Q: What is the target, and where does the antibody sit on it?

A: It is a bacteriohemerythrin from Sunxiuqinia, or possibly one domain of that protein. The modelled site lies on helices, where hydrophobic side chains are interspersed with acidic and basic ones.

Q: Here is the target sequence: MATANTIHWKDKYSIGNKSIDSDHMKLFEIYNQLVELVNMGYNKSTFSEALSKMTDYSIYHFKKEEEYMEKMMYPDLNMHKKEHRSYILKISYFNANFSTNNPPNALHIMKFIEEWWKTHIQKIDPEYEYFKKSNHLKVRYQTLKF

The starting antibody Fv, numbered sequentially along each chain, is: VH: QVQLVQSGAEVKKPGSSVKVSCKASGGTFDGLGISWVRQAPGQGLEWMGSIRRFLGKINYAQKFQGRVTITADESTSTAYMELSSLRSEDTAVYYCARFLFGDLNHWGQGTLVTVSS VL: DIQMTQSPSSVSASVGDRVTITCRASQGIIKYLNWYQQKPGKAPKLLIYAASRLQSGVPSRFSGSGSGTDFTLTISSLQPEDFATYYCQQDLHFYTFGQGTKVEIK

The predicted pose of the binder on its target:
């Protein structure tokens, strides 16, 4: 049976925004605490509370990120918001069902969280930084032509 | 920067109820948890309960189960704690505090509730 | 319930002293442990979260250590503004505070 693995921060996870990178580092710290809990043993109530803490931080981070994308007029903002909502709904379903007679497997939840955040940070979030830099460059070029 | 502003001090008689408010300002209330912690004169800190507004989860300390009710009003960014069947040992300062992943990182100014006959 | 026991209940110390406060959980809590400072008439202030992480704006003379059941708050060189009561708090399963440690001027 595979155990849950920690995520160590590396330069490849940076999106080039110090404030957002700081949030992502903190999300990894919270996830790693969940990993330790799962690997050492837990009761259902304790895991549910720990998962709720990660969800709290995720909601806070998503709102900060969405405000940032809104201010830059990121064209794919609505699609990005849908990804955030989908994650929160999925984690909320896992947490709500955890106290039932047939709870979801905690290791499967941990794998979902790990894969979601790695993919989101590495493939989804950088697109708004890329848009910001490309849009800034276009504005400078058009200004120079005048 | 989030500020938590609580309602004013109250003097209550035994057997009555008190409802303390905690209004968030200067920041976002969405996705934030609010905990209620009390401190009797000369005593330590005692957790009473918490609410996670976005998730709709409320937890009460076992000691207060059945006497405490925690609610929130999203439209006014205000959380409430109501304690019923008051006794003299409920005389305390009642704090609200924001949490994000368990740590109580911002606290209201406290509300003194005095229960005396 | 996870019970938190602080030691000592009070410390008499001089400015410049190294002060150590311990906190023991009744069961393993990993690093789900926070430290607070409270001055008379004031709300508590978060110092340390996740056993060892310094809260923003807190001086580096404060440090936390430990994991599992045994945790320590250290003030490396006590300053006049550090005379206060200190509380540990677990947040693994709901919240439980230690009974507090009062740090007093000698």
């Amino acid at each position: 049976m595979a155990t849950a693995n920690t995520i160590h921060w590396k330069d490849k996870y940076s999106i080039g925004n110090k404030s957002i990178d700081s949030d992502h580092m903190k999300l990894f710290e919270i996830y790693n605490q969940l990993v330790e809990l799962v690997n050492m043993g837990y009761n259902k109530s304790t895991f549910s509370e720990a998962l709720s803490k990660m969800t709290d931080y995720s909601i806070y981070h998503f709102k900060k990120e969405e405000e940032y994308m809104e201010k830059m007029m990121y064209p794919d903002l609505n699609m990005h918001k849908k990804e955030h909502r989908s994650y929160i709904l999925k984690i909320s379903y896992f947490n709500a069902n955890f106290s039932t007679n047939n709870p979801p497997n905690a290791l499967h939840i941990m794998k979902f969280i790990e894969e979601w955040w790695k993919t989101h940070i590495q493939k989804i979030d950088p697109e708004y930084e890329y848009f910001k830099k490309s849009n800034h460059l276009k504005v400078r070029y058009q200004t120079l032509k005048f | 920067q989030v500020q938590l502003v609580q309602s004013g001090a109250e003097v209550k008689k035994p057997g009555s109820s008190v409802k303390v408010s905690c209004k968030a300002s200067g920041g976002t209330f969405d996705g934030l948890g609010i905990s209620w912690v009390r401190q009797a004169p000369g005593q330590g800190l005692e957790w009473m309960g918490s609410i996670r507004r976005f998730l709709g989860k409320i937890n009460y300390a076992q000691k207060f189960q059945g006497r405490v009710t925690i609610t929130a009003d999203e439209s006014t960014s205000t959380a409430y704690m109501e304690l019923s069947s008051l006794r003299s040992e409920d005389t305390a300062v009642y704090y609200c505090a924001r949490f994000l992943f368990g740590d109580l990182n911002h606290w209201g100014q406290g509300t003194l509730v005095t229960v005396s006959s | 319930d996870i019970q938190m026991t602080q030691s000592p209940s009070s410390v008499s110390a001089s400015v410049g002293d190294r002060v150590t406060i311990t906190c023991r959980a009744s069961q393993g809590i990993i690093k789900y442990l926070n430290w607070y400072q409270q001055k008379p008439g004031k709300a508590p202030k978060l110092l340390i979260y996740a056993a060892s992480r310094l809260q923003s704006g807190v001086p580096s003379r404060f440090s936390g250590s430990g994991s599992g059941t045994d945790f320590t708050l250290t003030i490396s060189s006590l300053q006049p503004e550090d005379f206060a009561t200190y509380y540990c708090q677990q947040d693994l399963h709901f919240y439980t505070f230690g009974q507090g440690t009062k740090v007093e001027i000698k």

What are the answers based on?

A: The structures, and each change's effect on binding, are computed rather than measured. Every round is compared with the reference, the best design so far. Antibody residues are marked heavy or light; all others belong to the target.

Q: What does light Y32K + light R53E do, in CDR-L1 and CDR-L2?

A: Predicted affinity decreases sharply. In the reference, light Y32 rests against target Q33 and light R53 forms a salt bridge with target E29. The variant cannot be placed reliably, so its contacts are unknown. A glutamate facing E29 would plausibly be repelled, but neither change is tested alone.

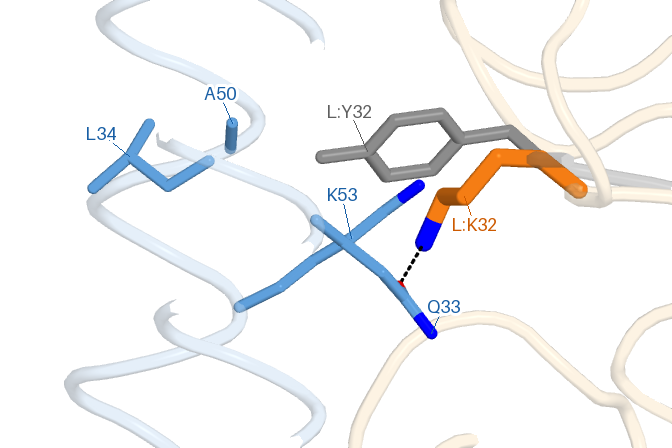
Light Y32K is shown with target Q33, L34, A50 and K53, the old side chain in gray, the new in orange and the target residues in blue. In every panel, a dashed line is a polar contact in that particular model; the discussion ignores those that don't recur across predictions.

Q: And heavy R52Y + light L92E, in CDR-H2 and CDR-L3?

A: This pair is predicted to destabilize the complex greatly. Heavy R52 normally makes salt bridges to target E49 and D56, while light L92 lies against L37 and T46. No dependable pose emerges for the variant. Removing a paired charge and putting an acid beside a leucine could both contribute.

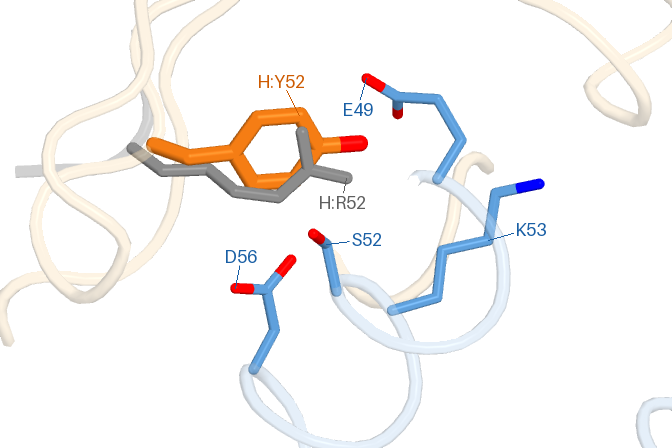
Heavy R52Y is laid onto the earlier design's pose, beside target E49, S52, K53 and D56.

Q: How about heavy F54I + light K31N, in CDR-H2 and CDR-L1?

A: Predicted affinity increases, and both changes enter the reference. Heavy I54 meets target I59, as the phenylalanine does. Light K31 has no stable partner, whereas light N31 sits against target Q33 and hydrogen-bonds to it. Hydrogen bonds from heavy K57 to S48 and light Y49 to K26 disappear. The new polar contact may help, though the credit cannot be divided between the changes.

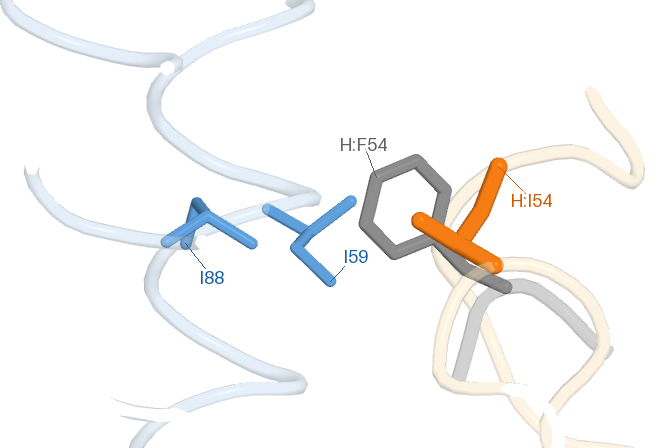
Heavy F54I appears with target I59 and I88.

Q: What happens with heavy F101Y, in CDR-H3?

A: It is predicted to stabilize the complex and is carried forward. Both rings contact target I30 and K53, but tyrosine touches K26 in place of Q33. Light D91 loses its salt bridge with K53. A ring bearing a hydroxyl may suit this spot, where an isoleucine has charged neighbours, although no new hydrogen bond appears.

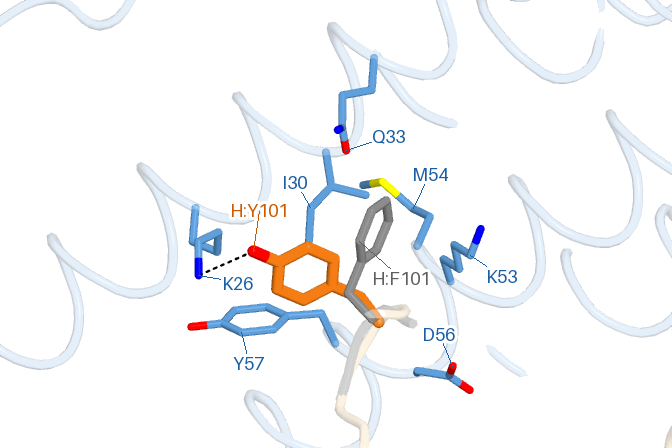
Heavy F101Y is drawn among target residues including K26, I30, Q33 and K53.

Q: And heavy Y101W at the same position?

A: Predicted affinity decreases, so tyrosine stays. Tryptophan keeps target I30 and K53, leaves K26, reaches E29 and hydrogen-bonds to Q33. Meanwhile light H93 loses touch with T46, and light F94 with E49. The larger ring perhaps gains its local contacts at the expense of CDR-L3.

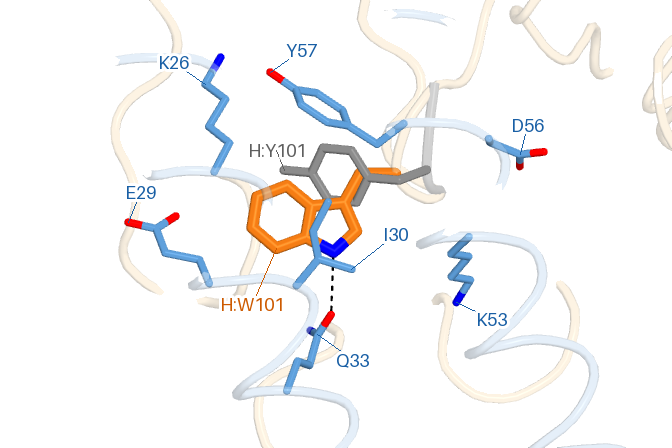
Heavy Y101W is shown near target K26, E29, I30, Q33 and K53.

Q: What about heavy K57R, in CDR-H2?

A: There is a large decrease in predicted affinity. Lysine hydrogen-bonds to target S52, arginine to S48 instead. Heavy L55 gains contact with S52, while light H93 loses its hydrogen bond to S45 and its contact with T46. Since the charge is unchanged, shape probably matters, but these shifts hardly explain so large an effect.

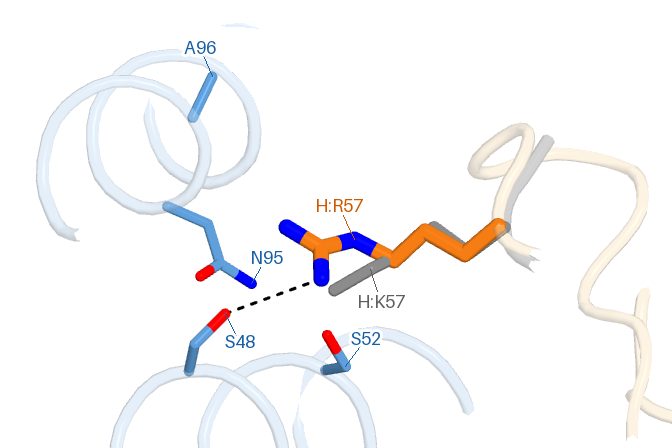
Heavy K57R appears beside target S48, S52, N95 and A96.

Q: What does heavy G33A do in CDR-H1?

A: Predicted affinity increases, and alanine joins the reference. Glycine has no consistent contact, and alanine only grazes target D56. Elsewhere, heavy L100 now meets D56, and heavy Y101 gains packing and a hydrogen bond with E29 while leaving K53. Light Y49 leaves K26. The benefit may be indirect, with alanine restricting the backbone or nudging CDR-H3.

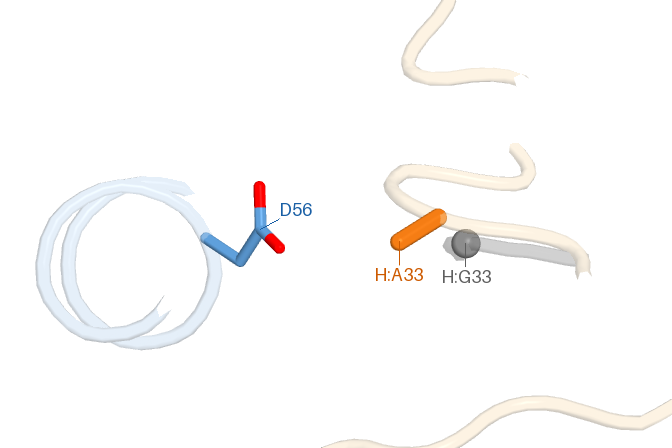
Heavy G33A is shown with target D56.

Q: How does heavy R52E fare?

A: It is predicted to destabilize the complex. Arginine's salt bridges to target E49 and D56 vanish, and glutamate merely brushes S52. Neighbours rearrange too: heavy L55 trades T55 and I59 for N95, and heavy K57 loses its hydrogen bond to S52. An acid is probably unwelcome near two target carboxylates.

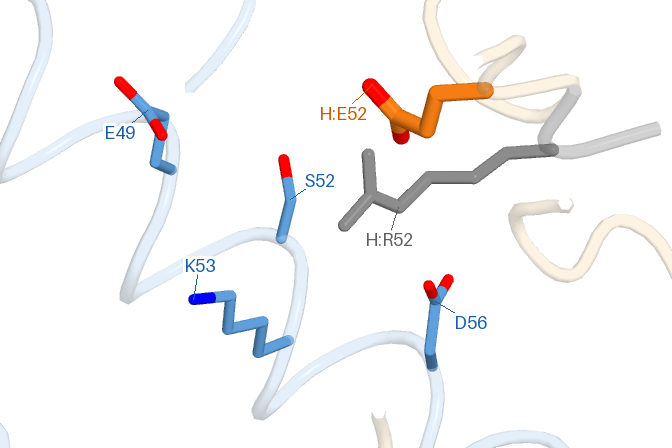
Heavy R52E is drawn with target E49, S52, K53 and D56.

Q: And heavy L104V + light F94N, in CDR-H3 and CDR-L3?

A: Predicted affinity is about the same, so the reference stands. Heavy L104 contacts target Y57 and Y60; the shorter valine reaches only Y60. Light F94 lies against E49 and has a backbone hydrogen bond to K53, whereas asparagine scarcely meets either. New hydrogen bonds from heavy N59 to E49 and light H93 to T46 may offset these and other losses.

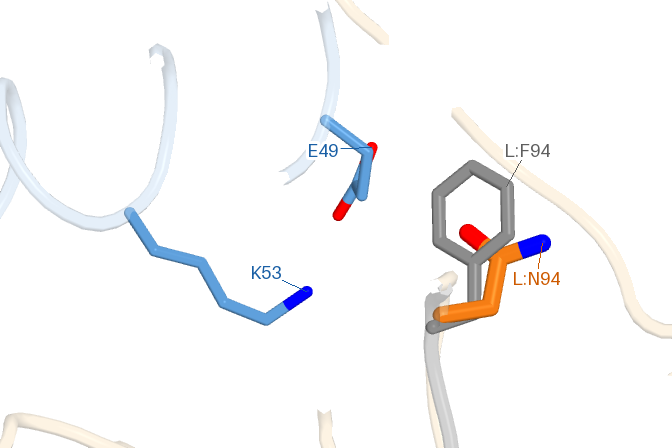
Light F94N appears with target E49 and K53.

Q: What comes of heavy Y101K?

A: Predicted affinity decreases. Tyrosine contacts target K26, E29, I30 and Y57 and hydrogen-bonds to E29, but lysine retains only I30. Light N31 and light Y32 gain hydrogen bonds with Q33, apparently without making up the difference. A flexible chain seems to cover this patch less well than the ring.

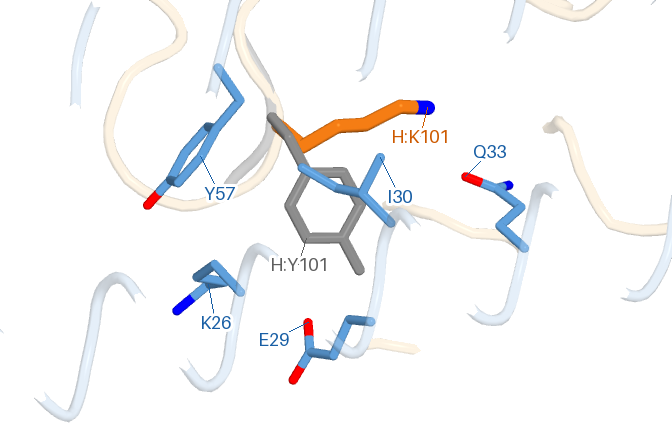
Heavy Y101K is shown among target K26, E29, I30, Q33 and Y57.

Q: What about heavy L104I?

A: Predicted affinity holds roughly steady, and leucine is retained. Like valine, isoleucine keeps target Y60 and gives up Y57, while heavy D103 gains a salt bridge with K26. That bridge may compensate, or this contact with Y57 may matter little.

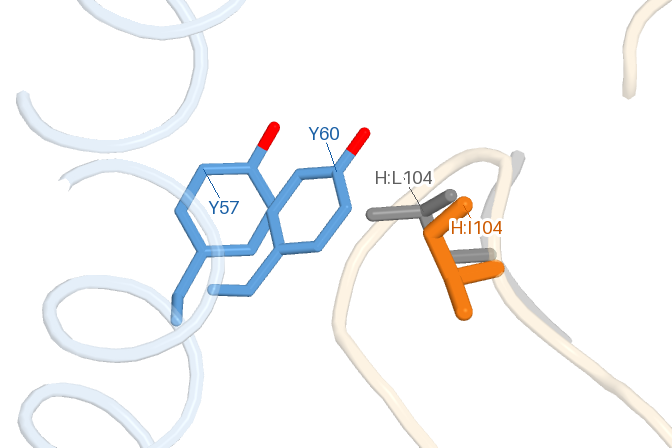
Heavy L104I is drawn beside target Y57 and Y60.

Q: And heavy A33Q?

A: The complex is predicted to be about as stable, and alanine stays. Glutamine also just skims target D56, so its amide finds no clear partner on the target. Heavy T28 loses contact with K63, and light F94 its backbone hydrogen bond to K53. The position seems to have room for a longer side chain without rewarding it.

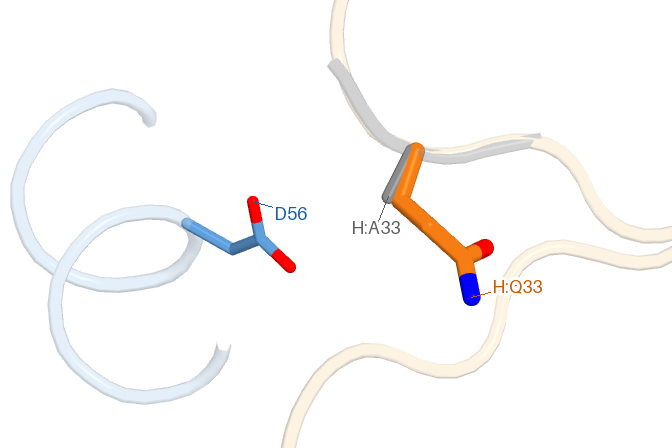
Heavy A33Q appears next to target D56.

Q: What does heavy L32M do, one position earlier in CDR-H1?

A: It leaves predicted affinity essentially unchanged and is not adopted. Leucine leans on target Y60, whereas methionine makes no lasting contact. That suggests this piece of packing contributes little.

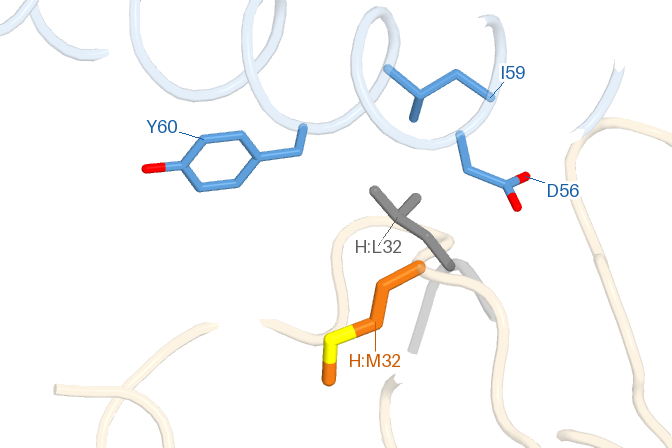
Heavy L32M is shown with target D56, I59 and Y60.

Q: How about heavy R52K?

A: Predicted affinity stays about level, and the reference keeps arginine. Lysine preserves the salt bridges to target E49 and D56 and hydrogen-bonds to S52, though it comes near the like charge of K53. Heavy K57 loses its bond to S52, and light F94 and light Y95 lose contacts with K53. Positive charge appears to be the main requirement here.

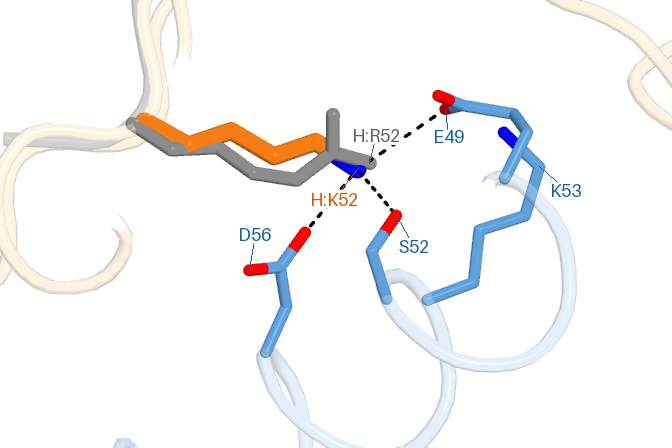
Heavy R52K is drawn near target E49, S52, K53 and D56.

Q: What happens with heavy Y101K + light H93N, the latter in CDR-L3?

A: Together they are predicted to destabilize the complex. Lysine again keeps only target I30 from the tyrosine's contacts. Light N93 preserves histidine's hydrogen bond to S45 and contact with T46, but no longer packs against S45. Since heavy Y101K alone also decreases predicted affinity, it is the likely cause, and asparagine does not rescue it.

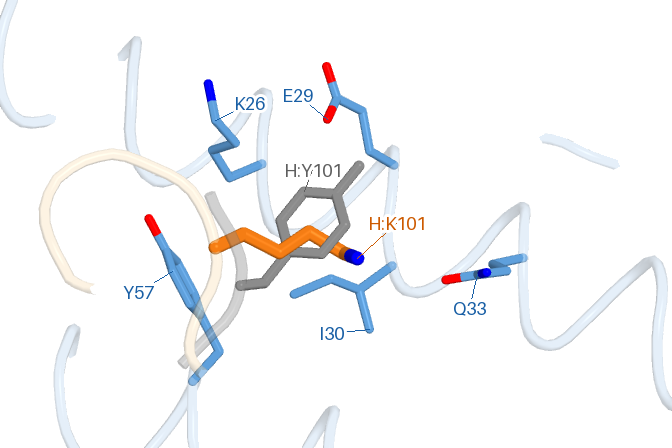
Heavy Y101K appears with target K26, E29, I30, Q33 and Y57.

Q: What does light F94Y do, in CDR-L3?

A: Predicted affinity hardly moves, so phenylalanine remains in the reference. Both rings rest against target E49, but the backbone hydrogen bond to K53 is absent with tyrosine. As in the round with asparagine here, that bond seems dispensable.

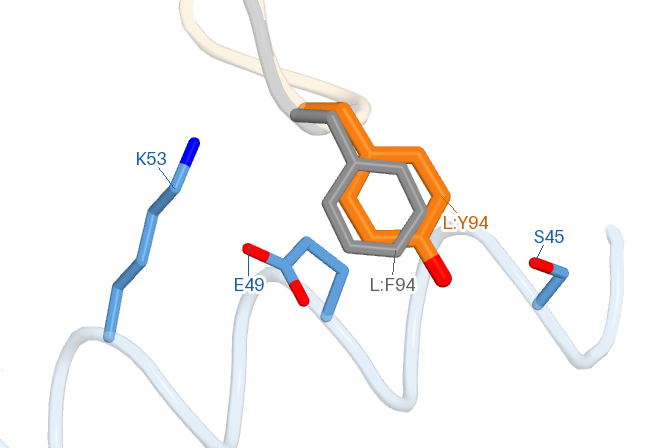
Light F94Y is drawn with target S45, E49 and K53.

Q: And heavy F29H + heavy R52F, in CDR-H1 and CDR-H2?

A: Predicted affinity decreases steeply, and the antibody shifts on the target. Heavy F29 only grazes target K63, and histidine has no regular contact. Heavy F52 lies against E29, with the salt bridges to E49 and D56 gone, while heavy Y101 and light R53 lose their packing against E29. Losing the positive charge plausibly contributes, although this round does not separate the changes.

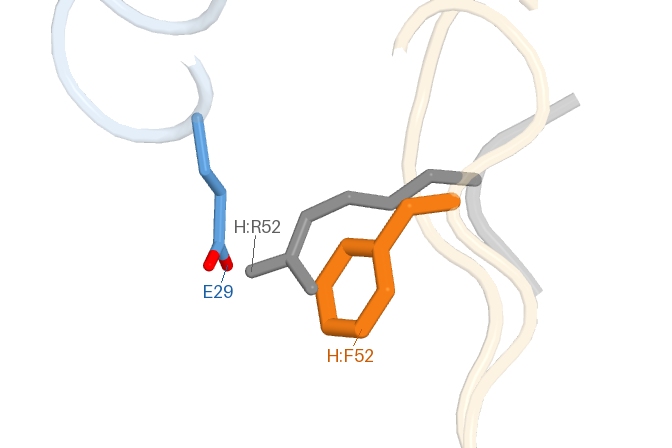
Heavy R52F is shown beside target E29, with the earlier antibody laid onto the new pose.

Q: Which design is best overall?

A: The one carrying heavy G33A + heavy F54I + heavy F101Y + light K31N. Its predicted affinity is far higher than the starting design's, and its interface is modelled with confidence. Its sequence is: VH: QVQLVQSGAEVKKPGSSVKVSCKASGGTFDGLAISWVRQAPGQGLEWMGSIRRILGKINYAQKFQGRVTITADESTSTAYMELSSLRSEDTAVYYCARFLYGDLNHWGQGTLVTVSS VL: DIQMTQSPSSVSASVGDRVTITCRASQGIINYLNWYQQKPGKAPKLLIYAASRLQSGVPSRFSGSGSGTDFTLTISSLQPEDFATYYCQQDLHFYTFGQGTKVEIK

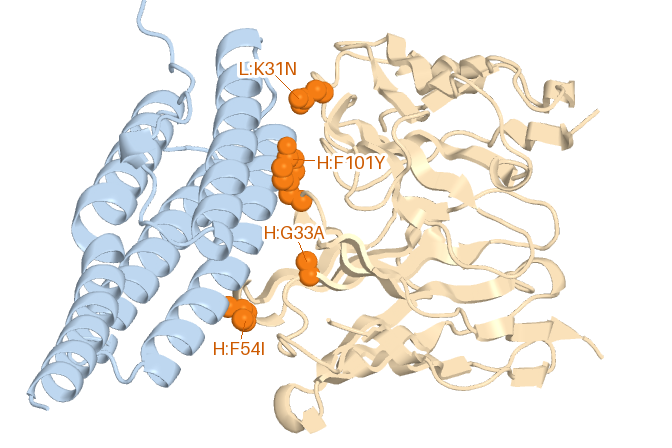
The whole final complex has the target in pale blue and the antibody in pale orange, with side chains that differ from the start as orange spheres.

Q: So what does this target want from a binder?

A: The predictions favor a positive side chain at heavy 52, arginine or lysine, bridging target E49 and D56. At heavy 101, beside E29 and I30, they prefer tyrosine to phenylalanine, tryptophan or lysine. They also favor lysine over arginine at heavy 57, and alanine over glycine at heavy 33, where glutamine does about as well. Heavy I54 against I59 and light N31 bonded to Q33 are favored as a pair.

Around these, the model places heavy L100 against Y57 and Y60, light I30 and light L92 against L37, and light R53 in a salt bridge with E29. Heavy 32, heavy 104 and light 94 tolerate the substitutions tried. The predictions argue against an acid at heavy 52 and, from paired changes only, against an aromatic ring there, lysine at light 32, or acids at light 53 and light 92.